Editing a nanobody against an NTF2 family protein from Nocardioides aestuarii

The starting design is a 124-residue nanobody modelled with all three CDR loops against its target, a nuclear transport factor 2 family protein from Nocardioides aestuarii. All structures and changes in binding described here are computed, and none is measured in the lab.

Target sequence: MPSRTIAGMDHVAAFDAAVDSGDWEGFARRFSEDAVMVFHGVPAGPFEGRAAIAAAYAADPPDEPLEVVGPVVVDGDFLVLHFCWVDSGGTGTMRLRLDPAGLVARLEVSFDPPSDG

Starting nanobody: QVQLQESGGGLVQAGGSLRLSCATSTHTLSRYNMAWFRQAPGKEREFVAVLTASGKRADYANSVKNRFTISRDNAKNTVYLQMNSLKPEDTAVYYCAADLSWLGLELEEAYENWGQGTQVTVSS

Modelled complex:
């Protein structure tokens, strides 16, 4: 549906804007107050709450933008999208669940190993 | 899984220089954050340096800043650690490591891909 696919694209666009500006407090306001962010296969997190999410990005700021690869897919309450890092070329998957106000209540991220390894 | 193999270690006098190399099995080295860690006898493994996958940022432990430089050559699938002004306290086994995420790059727990290590010994 257009509004749900737009929300997924908007999240990546906001992330990219935050990479450029360094404003991770502003980016974190897109998450609900008690949102949860999880990175699979990474020994960091889960990050619980908007403040913890802001702090996580501020401590380890991403240094390149993302691009959405292919369509945003609806899977129950989740929006699922694939992304690549624009400069390095790494790929991964993002699963977002929004609350009724349109804020991100849950974000799950995984990173793909390269095919040659 | 990427395979990593360090080389270039050895015995060097204090004040001297060494360059460590880390050969990687991947033809897509640009997708990895690459780091060096070291472990002195009886101590925990500690962070030395990291170069992000984008190549835009390198971070260093305070103890090695301005003496060590991390770099990579993607065409040769190799990561380097240039070590200048070496001190006896730099004596350790040096390990290279690779990671696909951007989080926690100074923590050894972030890395699932490790080399076997190369010994660096700095004598006074």
């Amino acid at each position: 549906m257009p509004s749900r696919t737009i929300a997924g694209m908007d999240h990546v666009a906001a992330f990219d804007a935050a990479v450029d500006s360094g404003d991770w407090e502003g980016f974190a306001r897109r998450f609900s107050e008690d949102a949860v962010m999880v990175f699979h296969g990474v020994p960091a997190g889960p990050f619980e709450g908007r403040a913890a999410i802001a702090a996580a990005y501020a401590a380890d700021p991403p240094d390149e933008p993302l691009e959405v690869v292919g369509p945003v897919v609806v899977d129950g309450d989740f929006l699922v999208l694939h992304f690549c890092w624009v400069d390095s070329g790494g790929t991964g998957t993002m699963r977002l669940r929004l609350d009724p106000a349109g804020l991100v209540a849950r974000l799950e991220v995984s990173f793909d190993p390269p095919s040659d390894g | 899984q990427v395979q990593l193999q360090e080389s270039g270690g050895g015995l060097v006098q204090a004040g001297g220089s060494l360059r460590l190399s880390c050969a990687t099995s991947t033809h897509t080295l640009s997708r990895y954050n690459m780091a060096w860690f070291r472990q002195a006898p009886g101590k925990e493994r500690e962070f030395v340096a990291v170069l992000t996958a984008s190549g835009k940022r390198a971070d260093y432990a305070n103890s090695v800043k301005n003496r060590f430089t991390i770099s990579r050559d993607n065409a040769k699938n190799t990561v380097y650690l240039q070590m200048n002004s070496l001190k006896p306290e730099d004596t350790a086994v040096y390990y290279c490591a690779a990671d696909l995420s951007w989080l926690g790059l100074e923590l050894e727990e972030a890395y699932e891909n490790w080399g076997q290590g190369t010994q660096v010994t700095v004598s006074s």

Residues are numbered sequentially along each chain, without an antibody numbering scheme. CDR1 lies against the target's G89, G90, P114 and D116, and CDR2 meets its P61, D63, E64 and D87. CDR3 reaches a largely nonpolar surface that includes the target's F39, V42, Y57 and F111. Each mutant is built on, and compared with, the best design so far, called the parent sequence.

The first mutant is S54N/L103M. In CDR2, S54 hydrogen bonds to the target's D63 and rests against its E64, while L103 in CDR3 packs on the target's F39, V42 and A44. The pair is predicted to be unfavorable for binding. No reliable pose emerges, so neither edit can be singled out, and both are dropped.

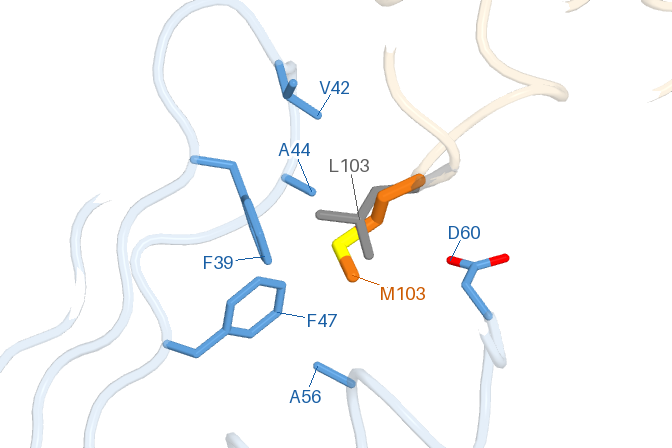
L103M near the target's F39, V42 and A44, with the old side chain gray, the new one orange and target residues blue. Dashes in these pictures mark polar contacts in a single prediction; the text counts only contacts that most of the models share.

L100W enlarges a CDR3 leucine that lies on the target's P113 and P114. The mutant behaves as an improved binder in the prediction and becomes the parent sequence. Tryptophan keeps the proline contacts and extends to the target's F111 and D112, although binder K56 loses a hydrogen bond. The broad ring probably helps by covering more nonpolar surface.

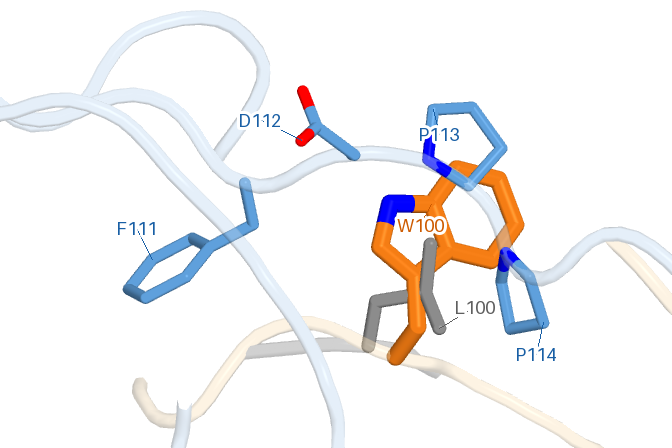
L100W with the target's F111, D112, P113 and P114.

D99T/W100L/S101G/W102G rewrites a stretch of CDR3. D99 has no steady contact, W100 covers the target's F111 through P114, and S101 touches its F111. W102 packs on the target's F39, Y57, D60, P62, W85 and F111 and bonds to the D60 backbone. The predicted effect on affinity is beneficial, and all four edits are carried forward. T99 and the glycines only graze the target, L100 rests on target F111, and binder L103 shifts toward target A56. A more flexible loop may settle better, but this mutant isolates no single edit.

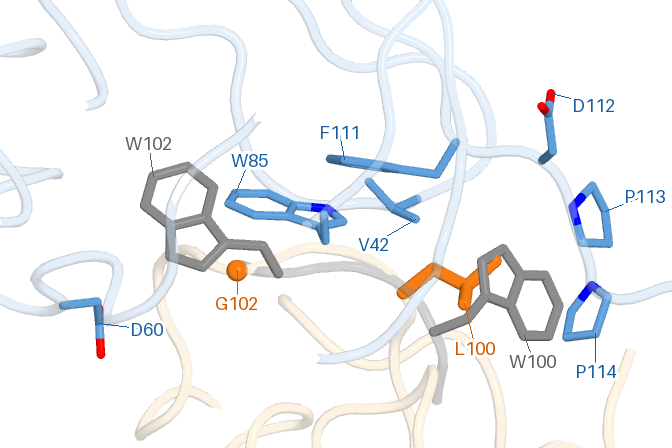
W102G and W100L with the target's V42, D60, W85 and F111 through P114.

R31T shortens a CDR1 arginine that bonds to the backbone of the target's G89 and packs on its G89, G90 and P114. The model suggests that affinity stays about where it was, so the parent sequence stands. Threonine retains only the contact with G90, and binder T26 loses its bond to target D116. The arginine's reach appears dispensable.

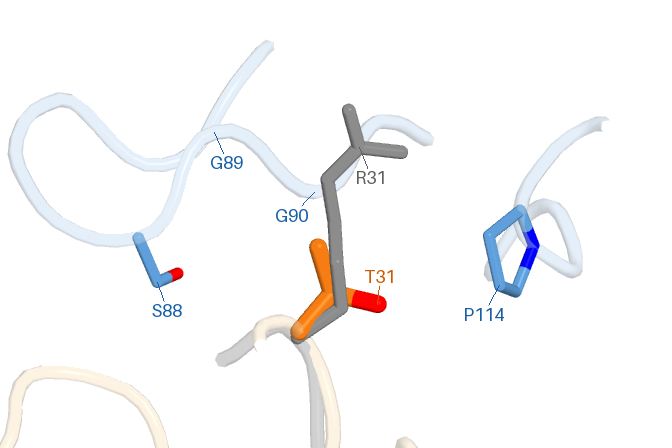
R31T with the target's S88, G89, G90 and P114.

S30D/Y111R places charges at the interface rim, where S30 in CDR1 brushes the target's S88 and Y111 in CDR3 brushes its P43. With these edits, affinity is expected to fall sharply, and they are discarded. The mutant has no dependable pose. Such light contacts do not explain the loss, though the tyrosine may support the shape of CDR3.

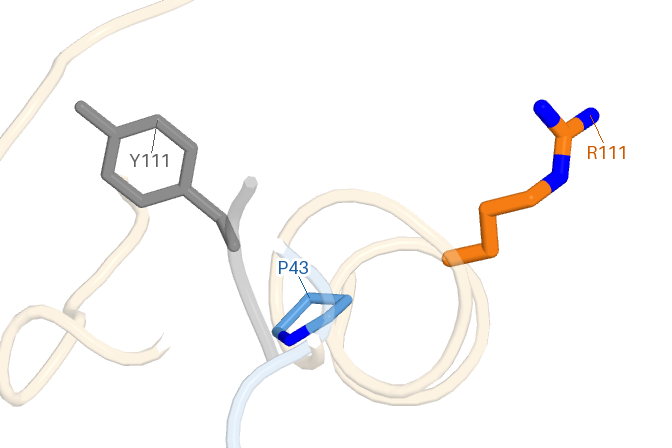
Y111R near the target's P43, with the mutant laid onto the parent's pose.

E106R/A110G alters CDR3 where E106 grazes the target's D60 and A110 grazes its P43 and A44. The pair is predicted to be favorable and enters the parent sequence. R106 and G110 remain just as peripheral, so contacts offer little explanation. Replacing a negative charge with a positive one near an aspartate plausibly helps, but the glycine could also contribute.

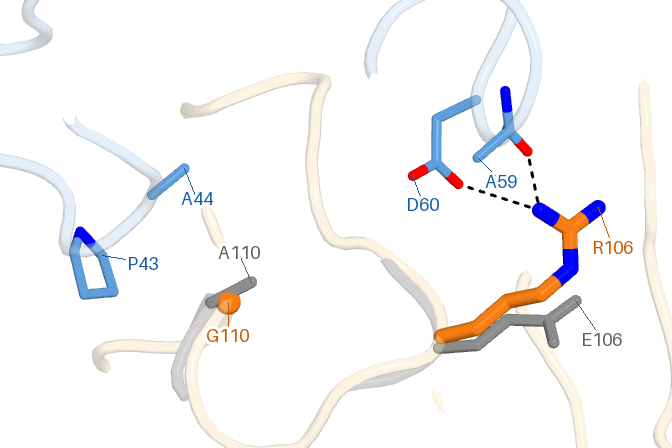
E106R and A110G with the target's P43, A44, A59 and D60.

L100G/G102Y/G110L/E112Y redistributes bulk along CDR3. L100 now packs on the target's F111, P113 and P114, and E112 on its V42 and P43, while G102 and G110 lightly touch its D60 and P61-distant P43, respectively. The mutant is modelled as a severely compromised binder and is not kept. Y102 and L110 gain packing, but G100 and Y112 give up most of theirs, and CDR1 loses its bonds to target D116. The new contacts apparently cannot replace the old ones.

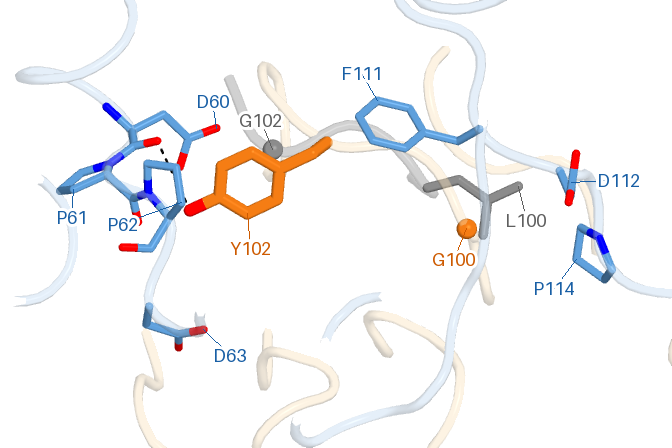
G102Y and L100G with the target's D60 through D63, F111, D112 and P114.

R57E/Y111D introduces two acidic residues. R57 in CDR2 packs on the target's P61 and bonds to its backbone, and binder Y111 skims target P43. The computed effect on affinity is strongly detrimental, and the pair is dropped. No convincing pose is found. Repulsion between E57 and the target's D60 and D63 is plausible, as is a cost of again removing the binder's Y111.

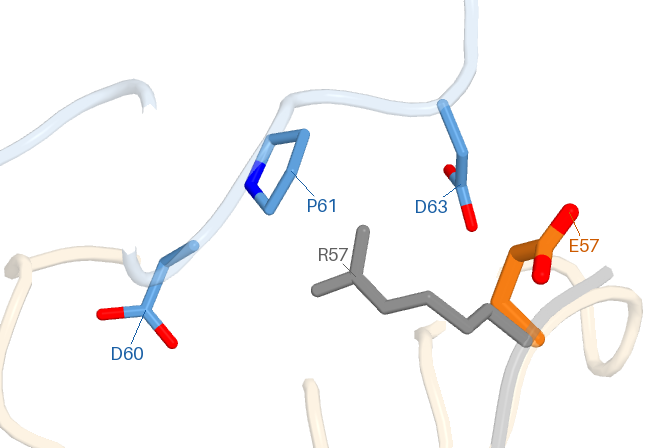
R57E near the target's D60, P61 and D63, with the mutant laid onto the parent's pose.

H27K replaces a CDR1 histidine that lies against the target's D116 and bonds to it through the binder backbone. The model leaves affinity essentially unchanged, and the edit is not adopted. Lysine makes the same contacts, as would be expected of a bond that does not use the side chain.

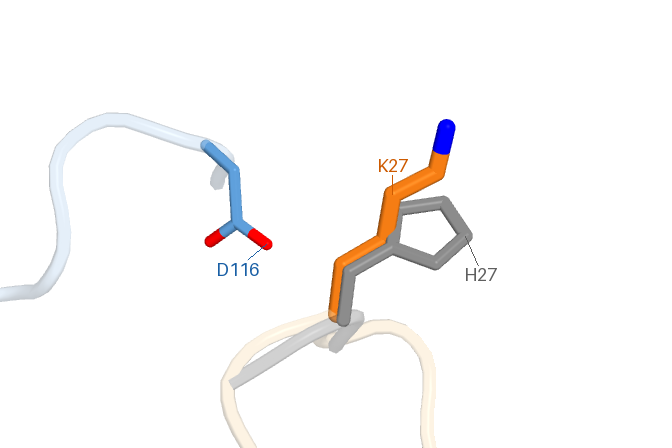
H27K with the target's D116.

H27Y/T52Q/L103K/E112D spans all three loops. H27 and T52 bond to the target's D116 and D63, respectively, and E112 lies on its V42 and P43. L103 now sits among the target's F39, F47, A56 and Y57. Should the binder carry these edits, its predicted affinity drops steeply, so none is retained. The pose becomes uncertain. Burying a charged lysine among aromatic rings is a likely cost, though the other edits may share the blame.

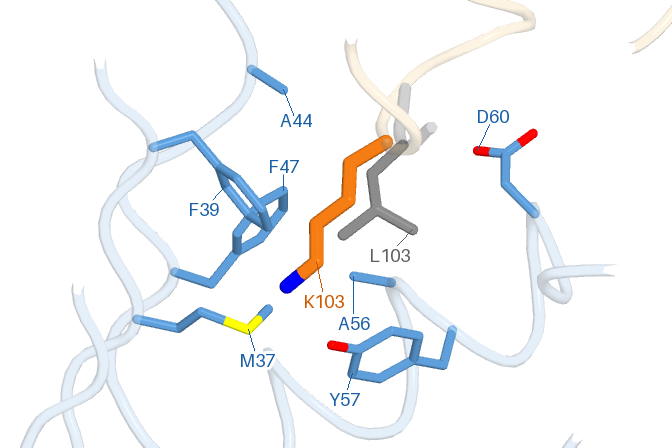
L103K near the target's F39, F47, A56 and Y57, with the mutant laid onto the parent's pose.

L100A/L105Q replaces two CDR3 leucines. L100 covers the target's F111, P113 and P114, while L105 packs on its D60 and bonds to it through the binder backbone. The prediction is highly unfavorable, and the parent sequence is unchanged. Q105 preserves the leucine's contacts, but A100 scarcely reaches F111, and binder T28 and R31 lose contacts too. As with glycine, a small residue at 100 probably leaves the nonpolar patch uncovered.

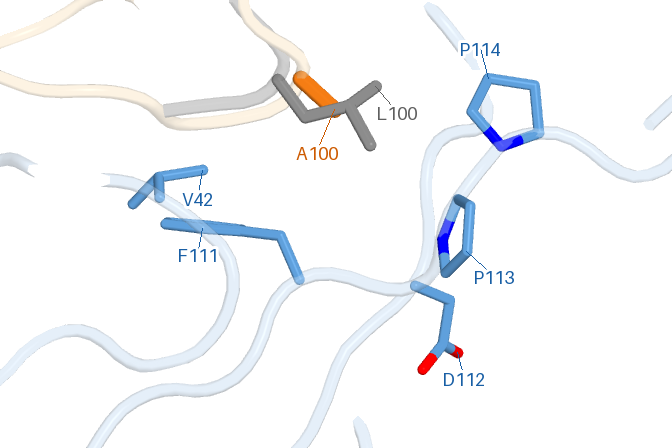
L100A with the target's V42 and F111 through P114.

R106V/E112V removes two charges from CDR3, where R106 grazes the target's D60 and E112 lies on its V42 and P43. The mutant behaves as a much poorer binder in the model and is set aside. V112 keeps its packing, V106 has no steady contact, and binder H27 loses its bond to target D116. Losing the positive charge may matter, or valine may suit the loop poorly; the contacts do not decide.

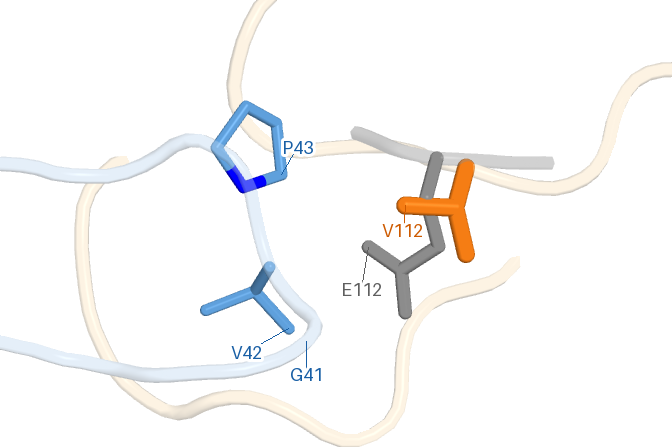
E112V with the target's G41, V42 and P43.

T99L/L100W enlarges neighboring CDR3 residues. T99 brushes the target's V42 and P43, and L100 lies on its F111, P113 and P114. The expected effect on affinity is very detrimental, and both edits are dropped. W100 adds packing and a hydrogen bond at target D112, but L99 makes no lasting contact, and binder T28, R31 and E112 lose packing. Since tryptophan helped earlier, the likely cause is L99 or a poorer fit of the ring in the remodelled loop.

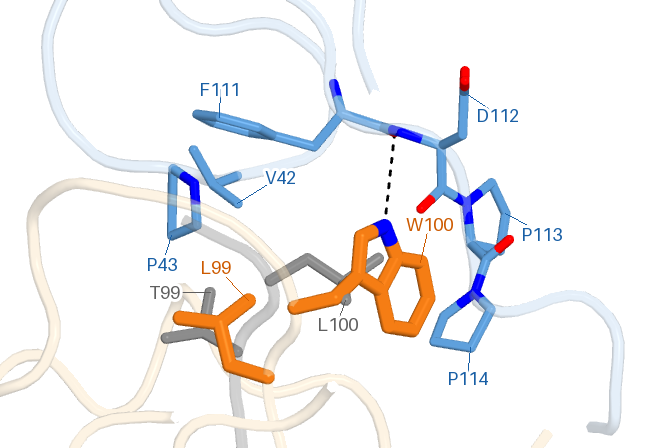
L100W and T99L with the target's V42, P43 and F111 through P114.

S30T/L103Q changes the serine that brushes the target's S88 and the leucine among its F39, F47, A56 and Y57. The model puts affinity about level with the parent sequence, which is retained. T30 bonds to the backbone of target S88. Q103 keeps most of the leucine's packing and bonds to the backbone of target D60. These bonds may offset the loss of nonpolar surface and of binder T28's bond to target D116.

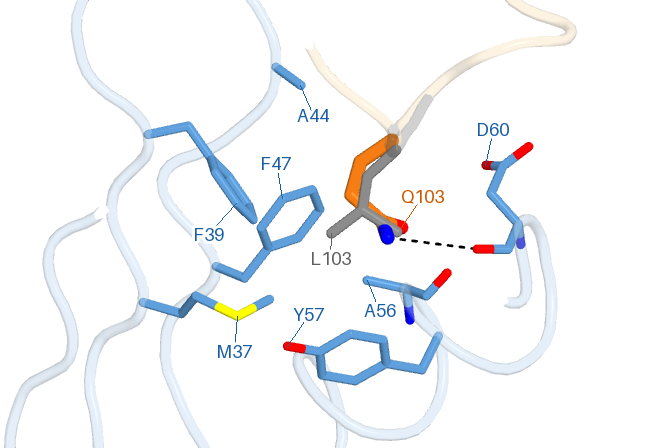
L103Q with the target's M37, F39, A44, F47, A56, Y57 and D60.

G101S restores the original serine where the CDR3 glycine lightly touches the target's V42 and F111. If the binder carries it, affinity is predicted to fall, so glycine stays. Serine packs on V42, but binder H27 loses its bond to target D116. This isolated reversal suggests that the loop benefits from glycine's small size or backbone freedom.

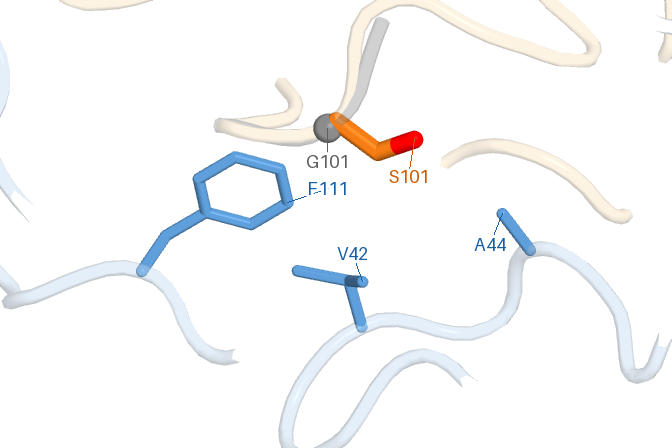
G101S with the target's V42, A44 and F111.

R57S shortens the CDR2 arginine that packs on and bonds to the target's P61. It has no appreciable predicted effect on binding and is not carried forward. Serine bonds to the target's D63 instead, apparently an even exchange. Loss of the arginine alone therefore seems insufficient to explain R57E/Y111D.

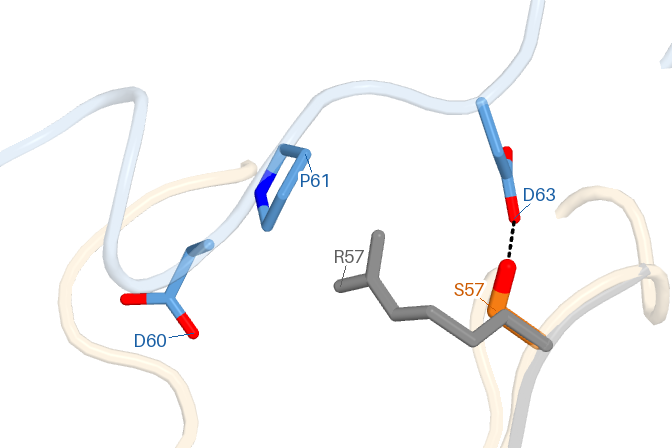
R57S with the target's D60, P61 and D63.

S54H enlarges the CDR2 serine that bonds to the target's D63 and touches its E64. The mutant is computed to be a far weaker binder and is discarded. Histidine bonds to target D87 instead of D63, while binder K56 loses both its salt bridge to D87 and its bond to the D63 backbone. Binder R31 also loses a bond. A larger residue probably disrupts this compact polar network, which would also fit the earlier mutant containing S54N.

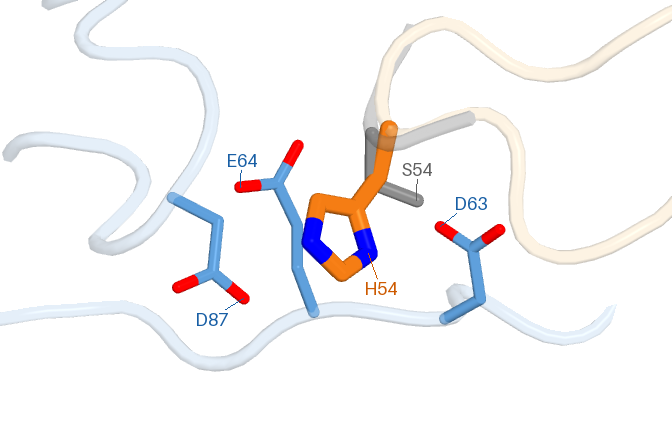
S54H with the target's D63, E64 and D87.

G102W returns tryptophan to a CDR3 position where glycine only skims the target's D60. Little or no effect on affinity is expected, and the parent sequence stands. The ring packs among the target's M37, F39, F83, W85, M94, V109 and F111 and bonds to its Y57. These extensive contacts bring no predicted gain, perhaps because accommodating the ring costs the loop as much as burial returns.

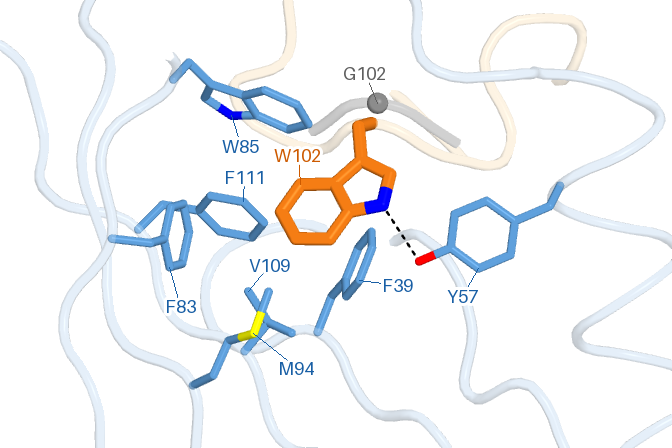
G102W with the target's F39, Y57, F83, W85, M94, V109 and F111.

The best design overall differs from the start by D99T/S101G/W102G/E106R/A110G, with position 100 back at leucine. It has a confidently modelled interface and is predicted to bind far better than the starting design.

Final nanobody: QVQLQESGGGLVQAGGSLRLSCATSTHTLSRYNMAWFRQAPGKEREFVAVLTASGKRADYANSVKNRFTISRDNAKNTVYLQMNSLKPEDTAVYYCAATLGGLGLRLEEGYENWGQGTQVTVSS

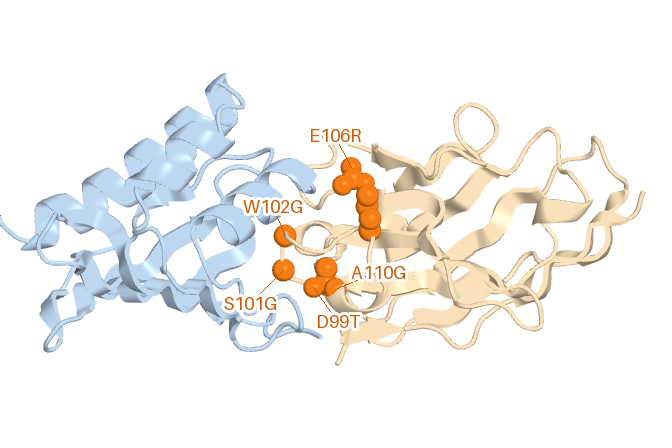
The final complex, with the target pale blue, the binder pale orange and side chains that differ from the start as orange spheres.

The predictions favor a CDR3 with a sizable nonpolar residue at 100, covering the target's F111, P113 and P114, followed by glycine at 101. Position 102 accepts glycine or tryptophan. Leucine at 103 fits the target's F39, F47, A56 and Y57, and glutamine is tolerated there alongside S30T. The backbone of binder residues 104 and 105 holds the target's D60, with R106 and G110 favored as a pair.

In CDR2, the predictions favor a small hydroxyl side chain at 54, which joins T52 and K56 in engaging the target's D63, E64 and D87. CDR1 holds the target's P114 and D116 and tolerates lysine at 27 or threonine at 31. The clearest edits to avoid are histidine at 54 and serine at 101. Small residues at 100, lysine at 103, glutamate at 57 and replacements of binder Y111 or E112 also accompany large predicted losses, though only in combination with other edits.